The target was a helix-turn-helix conjugative transposon-like domain-containing protein from a Methylobacteriaceae bacterium.

Target sequence: MQEASGRRRDPGPSVQRILSQQGAFGPEEIRAILTAYEAILRDLDLVRREDLATKAIARKILEFAMPGECEPARLRDLVLKWIRQ

Starting nanobody, numbered sequentially along the chain: EVQLVESGGGLVRAGGSLRLSCAASLRNPSIKIPAMGWFRQDPGKEREFVAAIFWESGYNSYPDSVKGRFTISKDNARNAVYLQMNNLKPEDTAVYYCAVRAYRDQSTDLYGYWGQGTQVTVSS

Computed backbone of the complex, before any changes:
Amino acid sequence: MQEASGRRRDPGPSVQRILSQQGAFGPEEIRAILTAYEAILRDLDLVRREDLATKAIARKILEFAMPGECEPARLRDLVLKWIRQ
Amino acid sequence: EVQLVESGGGLVRAGGSLRLSCAASLRNPSIKIPAMGWFRQDPGKEREFVAAIFWESGYNSYPDSVKGRFTISKDNARNAVYLQMNNLKPEDTAVYYCAVRAYRDQSTDLYGYWGQGTQVTVSS
């Protein structure tokens, strides 16, 4: 669990969903997924939201990472491309 | 640790369907499987990702080449996954492997347990 500000010490449901995959993914992969998640939220102006949109983004990052993709920029690009379709 | 047994392969005409099954046997039945999936491989090529499912959430993943045609599902009671393959094409011909995605400390393999494979042949 990462610590930053007091608000980020209690991760929201979408971050918890990502962290719960720590059996399927190693620590390096989890860090990459979280990096991509935060970057996507910034790009879409969704920072500090917990709704259907952030839930769908978290799910989609996990789905794109499943084959072995662990580059945060590529995960971000895949999700943003998916959103535009 | 984990033993995987695939079944359901065979010969089918283009446009047909097959359903693959993979049963996992756990040495310790209390261990949770994190995720399972399917890969396929032509001779002389690298294995290609086909489908995977997260065990707890049921989230799933497919490449564009099979999306809309293949569906992965699971049976928690049997520790089994299934791959329903519809509208099969000759390019789907391959050996299909079941695999478990489980992080193991110091391992470089993302999928650490594999079955022996089952042949799928799609004729035109």

All structures and effects on binding here came from a prediction model and were plausible guesses, not measurements.

## Round 1: Y59K and Y103N

With Y59K in CDR2 and Y103N in CDR3, the nanobody was expected to be a much weaker binder. Y59 had hydrogen-bonded to target R17 and lain against target R17, R59 and L62. Y103 had covered target F25, G26 and P27, with a backbone-to-backbone hydrogen bond to G23. The variant could not be placed reliably, perhaps because two broad rings were gone and a lysine now faced two arginines.

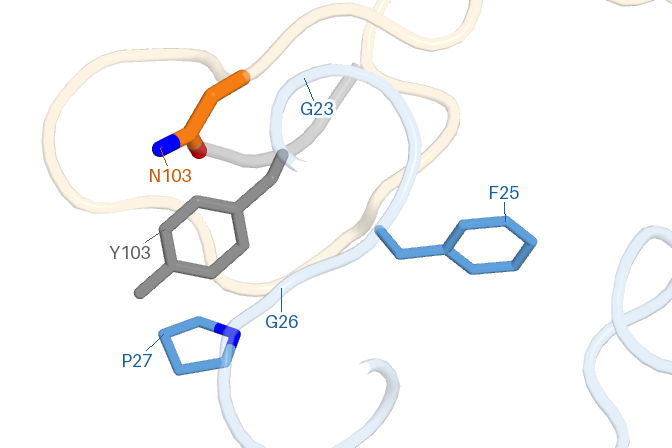
Y103N overlaid on the earlier pose near target G23, F25, G26 and P27, with the old side chain gray, the new one orange and the target blue. Dashes in these pictures mark polar contacts in a single prediction; a bond that most other predictions lack is treated as absent in the text.

## Round 2: F54M and N60R

The CDR2 swaps F54M and N60R gave a design that was superior by the score. F54 had contacted target Q21, A24, F25, L62 and M66; methionine kept Q21, L62 and M66 and added E63. R60 only grazed target E63, and binder A35 and F49 lost contact with target M66. A flexible hydrophobic chain may have fitted better than a ring, though the contacts did not clearly explain the gain. This design became the parent sequence.

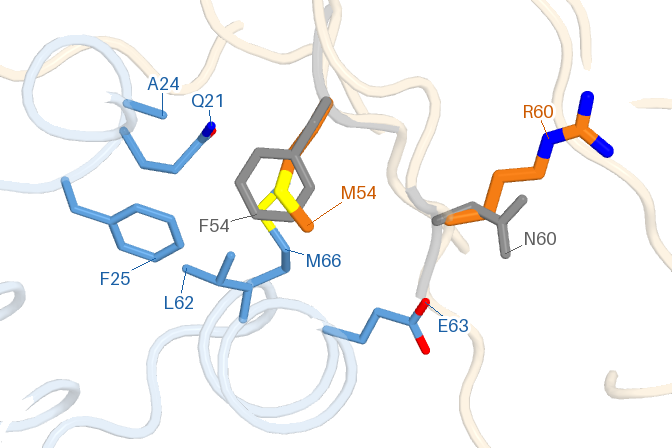
F54M and N60R with target Q21, A24, F25, L62, E63 and M66.

## Round 3: I53L and R101S

Combining I53L in CDR2 with R101S in CDR3 proved far inferior by the score, and no dependable pose emerged. I53 had only brushed target M66. R101 had done much more: it hydrogen-bonded to the backbone of target A24 and M66, rested on F25 and M66, and formed a salt bridge with E29. Serine lacked both the reach and the charge, making it the likelier cause.

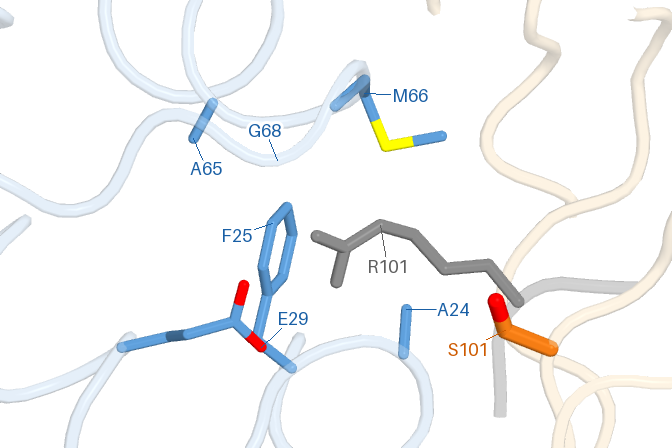
R101S overlaid on the earlier pose near target A24, F25, E29 and M66.

## Round 4: Y59F and S61G

The CDR2 pair Y59F and S61G was expected to yield a weaker binder. In the parent sequence, Y59 lay against target R59 and L62; phenylalanine kept both and added I18, E63 and M66. Glycine, however, gave up S61's hydrogen bond to the target E63 backbone and its packing against E63 and M66. A new salt bridge between binder K67 and target E63 came with other rearrangements, but the lost serine hydroxyl may have mattered more.

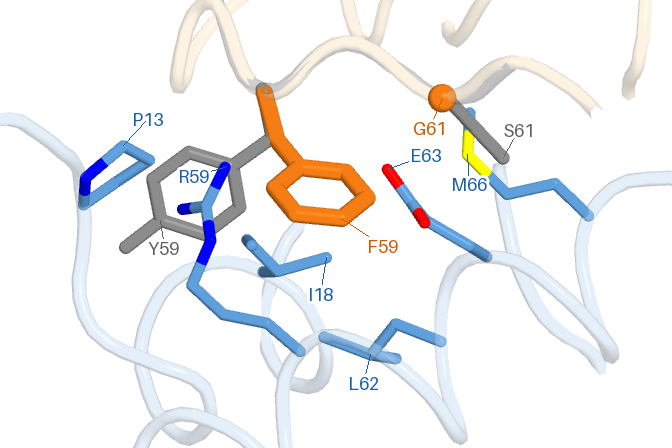
Y59F and S61G, with the old binder overlaid on the new pose, near target I18, R59, L62, E63 and M66.

## Round 5: Y59N and S61R

Y59N with S61R left the design far inferior by the score, without a trustworthy pose. Asparagine offered little surface to replace the ring against target R59 and L62. Arginine might have seemed a match for target E63, but S61 had bonded to that residue's backbone, where a long side chain probably had little room.

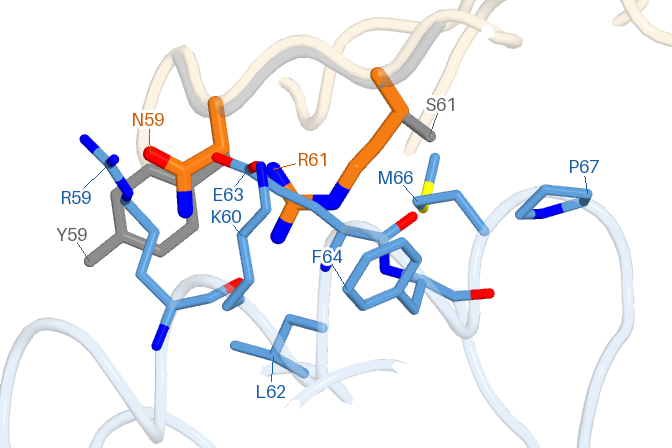
S61R and Y59N overlaid on the earlier pose near target R59, L62, E63 and M66.

## Round 6: Y59R and S61I

A much weaker binder was expected from Y59R and S61I, and the complex was again uncertain. The first swap put a positive charge where tyrosine had met target R59. The second replaced the hydroxyl bonded to target E63 with a branched hydrocarbon. Either could have disrupted CDR2's seat on this helix.

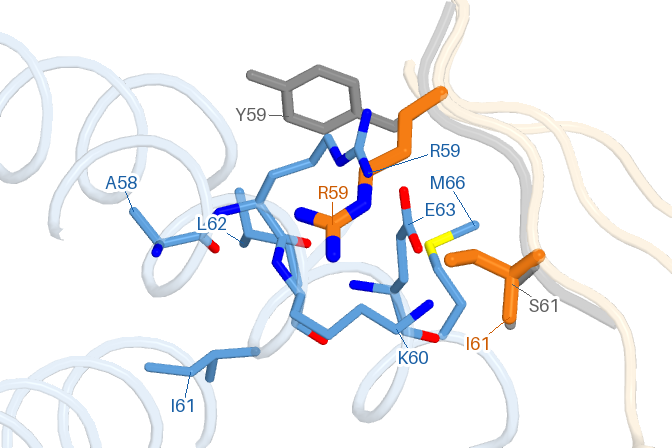
Y59R and S61I overlaid on the earlier pose near target R59, L62, E63 and M66.

## Round 7: M54S and Y59S

Two serine swaps, M54S and Y59S, made the nanobody far inferior by the score. Both original side chains had leaned on target L62, and M54 also on target Q21, E63 and M66. Small polar replacements presumably left this largely hydrophobic surface uncovered, and no convincing pose was found.

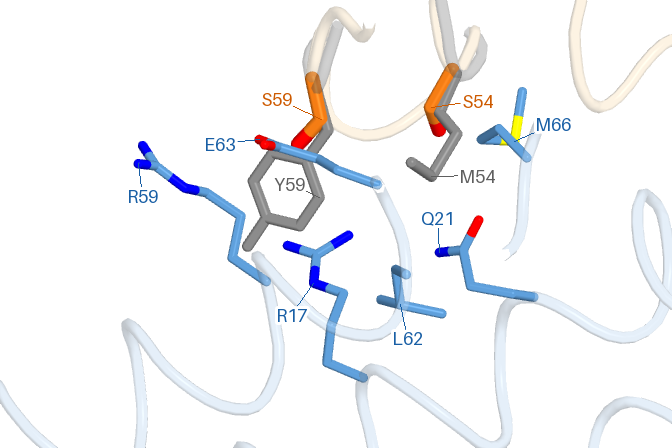
M54S and Y59S overlaid on the earlier pose near target Q21, R59, L62 and M66.

## Round 8: Y59W and R60Y

The variant carrying Y59W and R60Y was expected to be a weaker binder. Tryptophan retained the contacts with target R59 and L62 and reached I18, while Y60 remained peripheral, skimming target R59 and E63. Binder M54 also gained target F25. The contacts did not explain the decline, although, as in round 4, an aromatic residue at 59 was compatible with a defined pose.

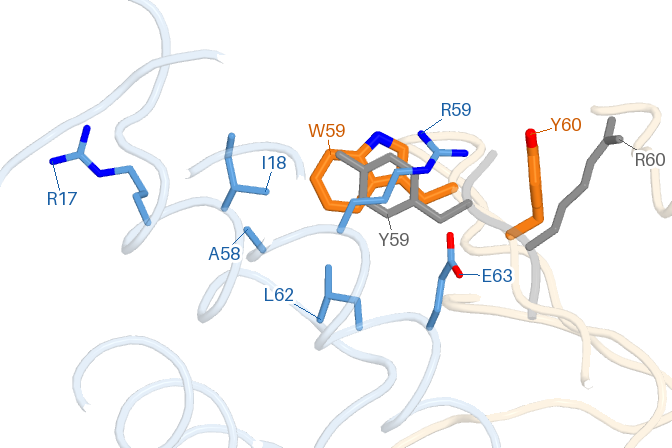
Y59W and R60Y with target I18, R59, L62 and E63.

## Round 9: R101K and Y103W

The conservative CDR3 swaps R101K and Y103W were far inferior by the score and gave no reliable pose. Lysine kept the charge that suited target E29, but lacked arginine's flat guanidinium group, which can donate hydrogen bonds in several directions. Tryptophan may also have fitted poorly over target G26 and P27. The two effects could not be separated.

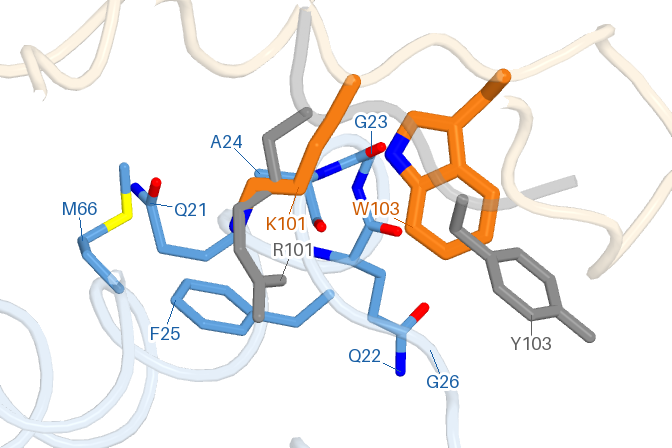
R101K and Y103W overlaid on the earlier pose near target G23, A24, F25, G26 and M66.

## Round 10: S61K and R101M

With S61K and R101M, the design was expected to be a far weaker binder. Methionine could in principle rest on target F25 and M66, but could supply neither R101's salt bridge nor its side-chain hydrogen bonds. Lysine brought a long chain to the close contact with target E63. The model settled on no clear arrangement.

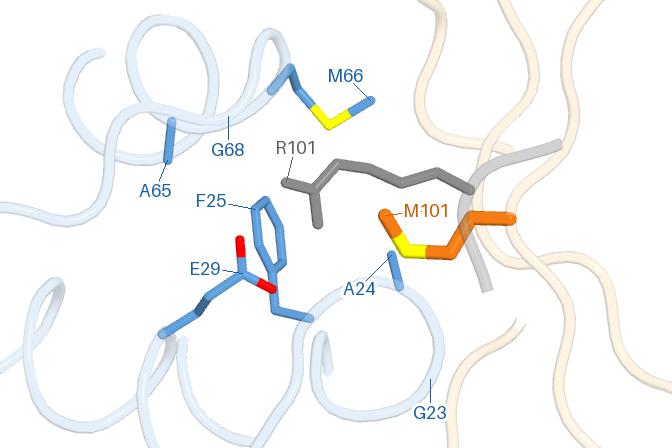
R101M overlaid on the earlier pose near target A24, F25, E29 and M66.

## Round 11: Y59R and Y103R

Y59R together with Y103R was far inferior by the score. As in round 1, both tyrosines were removed and the pose became uncertain. Flexible, charged arginines were probably poor substitutes for rings lying against target L62 on one side and P27 on the other.

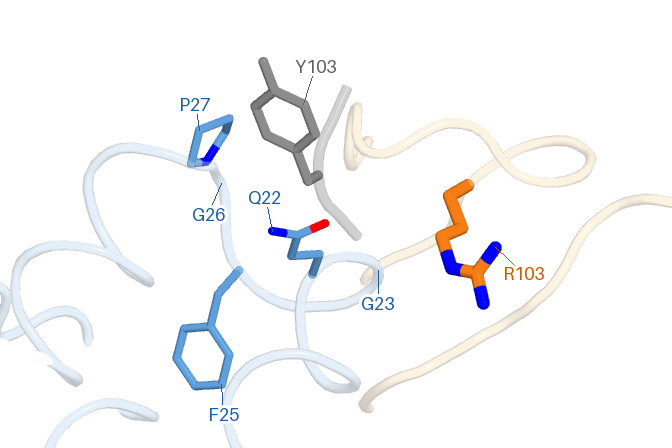
Y103R overlaid on the earlier pose near target G23, F25, G26 and P27.

## Round 12: R60K and S61Y

The swaps R60K and S61Y were expected to produce a much weaker binder. Binder K60 made no consistent target contact. Y61 lay against target L62, E63 and M66, but lost serine's hydrogen bond, and the pose shifted. Binder M54 and Y59 both left target L62, and binder A52 left target M66. Despite new contacts with target Q22, A24 and F25, the bulky ring seemed to have displaced its neighbours.

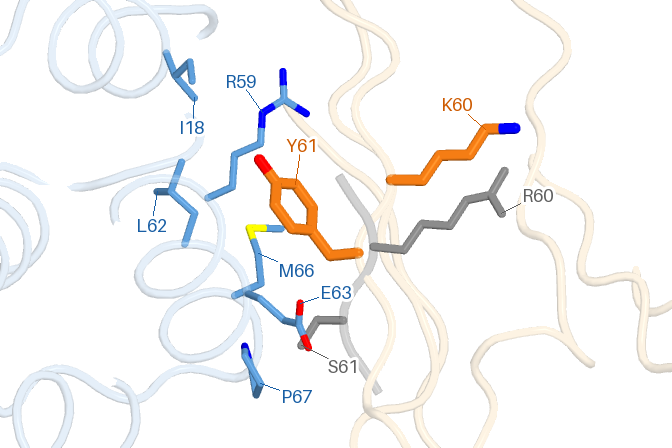
S61Y and R60K with target R59, L62, E63 and M66.

## Round 13: P34V and R101H

Pairing P34V in CDR1 with R101H gave a far inferior design by the score, with no dependable placement. P34 had sat against target G23 and A24, and its rigid ring may have shaped the loop. Histidine, shorter than arginine and mostly neutral, was unlikely to maintain the salt bridge with target E29.

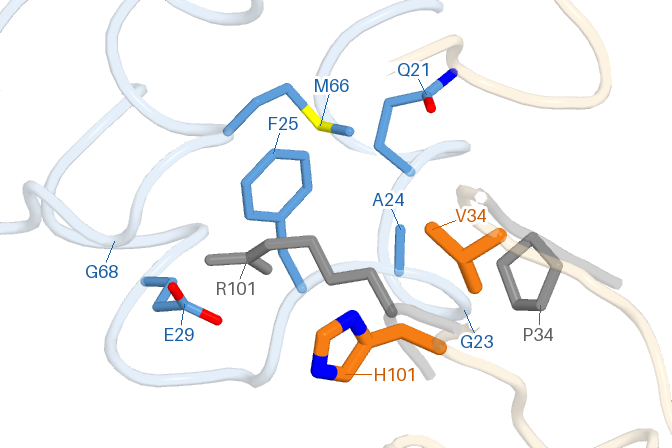
R101H and P34V overlaid on the earlier pose near target G23, A24, F25, E29 and M66.

## Round 14: P34L and S61Q

A far weaker binder was expected after P34L and S61Q, and the pose was unresolved. Leucine changed the shape offered to target G23 and A24. Glutamine could still donate a hydrogen bond, but was probably too long to meet the target E63 backbone as serine had.

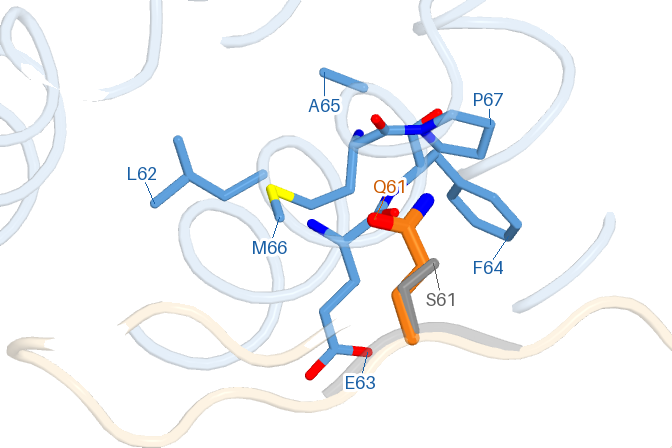
S61Q overlaid on the earlier pose near target L62, E63 and M66.

## Round 15: A52Y and M54R

By the score, the CDR2 swaps A52Y and M54R were far inferior. Both original residues had touched target M66. Tyrosine plausibly crowded the space alanine had filled, while arginine brought charge to a hydrophobic patch. No credible pose remained to distinguish these explanations.

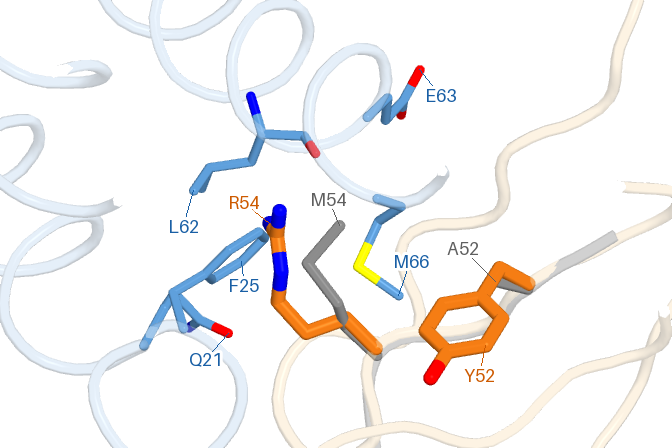
M54R and A52Y overlaid on the earlier pose near target F25, L62 and M66.

## Round 16: M54L and A102Q

M54L in CDR2 and A102Q in CDR3 were expected to make a stronger binder. Leucine kept target Q21 and M66 and exchanged L62 and E63 for F25. Q102, like the alanine before it, only grazed target G23 and A24. A compact, branched side chain may have fitted well between target F25 and M66, though neither swap was tested alone. Both entered the parent sequence.

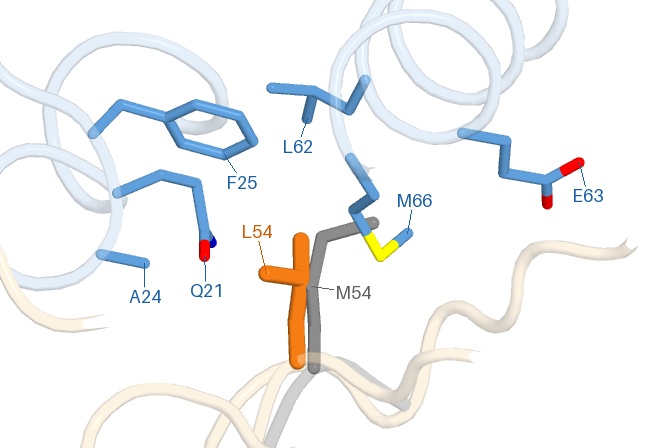
M54L with target Q21, F25, L62, E63 and M66.

## Round 17: Y59S and Q102A

Y59S with the reversion Q102A was far inferior by the score and lacked a reliable pose. In the updated parent sequence, Y59 had lain against target R17, R59 and L62, whereas Q102 was peripheral. Since earlier parent sequences had tolerated A102, the missing ring was the likelier cause.

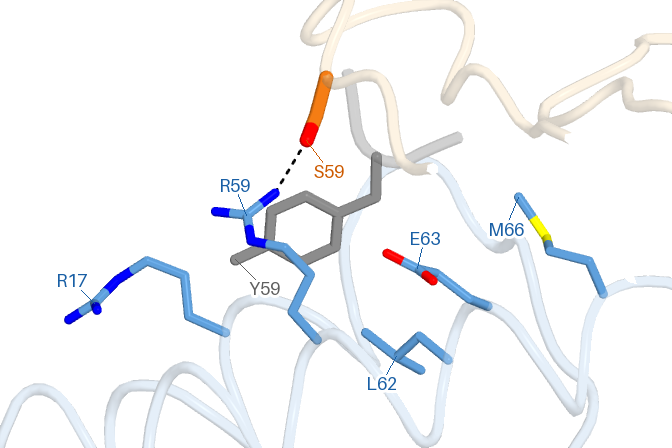
Y59S with target R17, R59, L62, E63 and M66.

## The final design and the target's preferences

The best design came from round 16 and differed from the start by F54L, N60R and A102Q. It had a confidently predicted interface and was expected to be a much stronger binder than the starting nanobody.

Final sequence: EVQLVESGGGLVRAGGSLRLSCAASLRNPSIKIPAMGWFRQDPGKEREFVAAILWESGYRSYPDSVKGRFTISKDNARNAVYLQMNNLKPEDTAVYYCAVRQYRDQSTDLYGYWGQGTQVTVSS

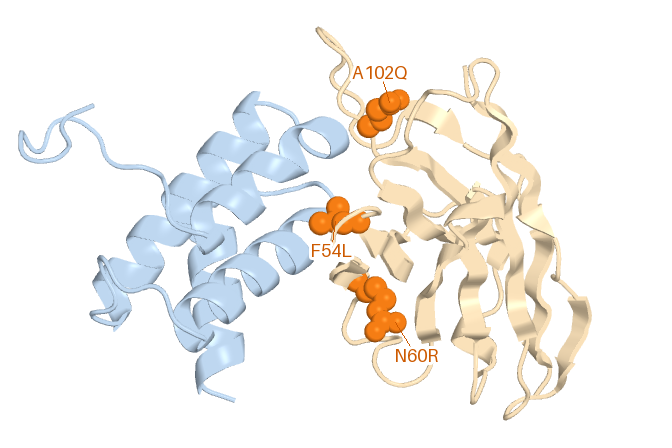
The final complex, with the target pale blue, the binder pale orange and side chains differing from the start as orange spheres.

Because swaps came in pairs, preferences at single positions remained inferences. In CDR2, the predictions favored a small A52 and a medium-sized hydrophobic residue at 54, with leucine meeting target F25 and M66. They favored tyrosine at 59 against target R17, R59 and L62, and a small serine at 61 bonded to the target E63 backbone.

In CDR3, they favored R101, which tied target E29 to a network of backbone hydrogen bonds at target A24, A65 and M66, and Y103 over target G26 and P27. In CDR1, they favored keeping P34 against target G23 and A24. Binder positions 60 and 102 contributed little direct contact.

The predictions argued against polar or charged residues at binder position 54, non-aromatic residues at 59, extra bulk at 52 or 61, and replacing R101 or Y103, even with a close chemical relative.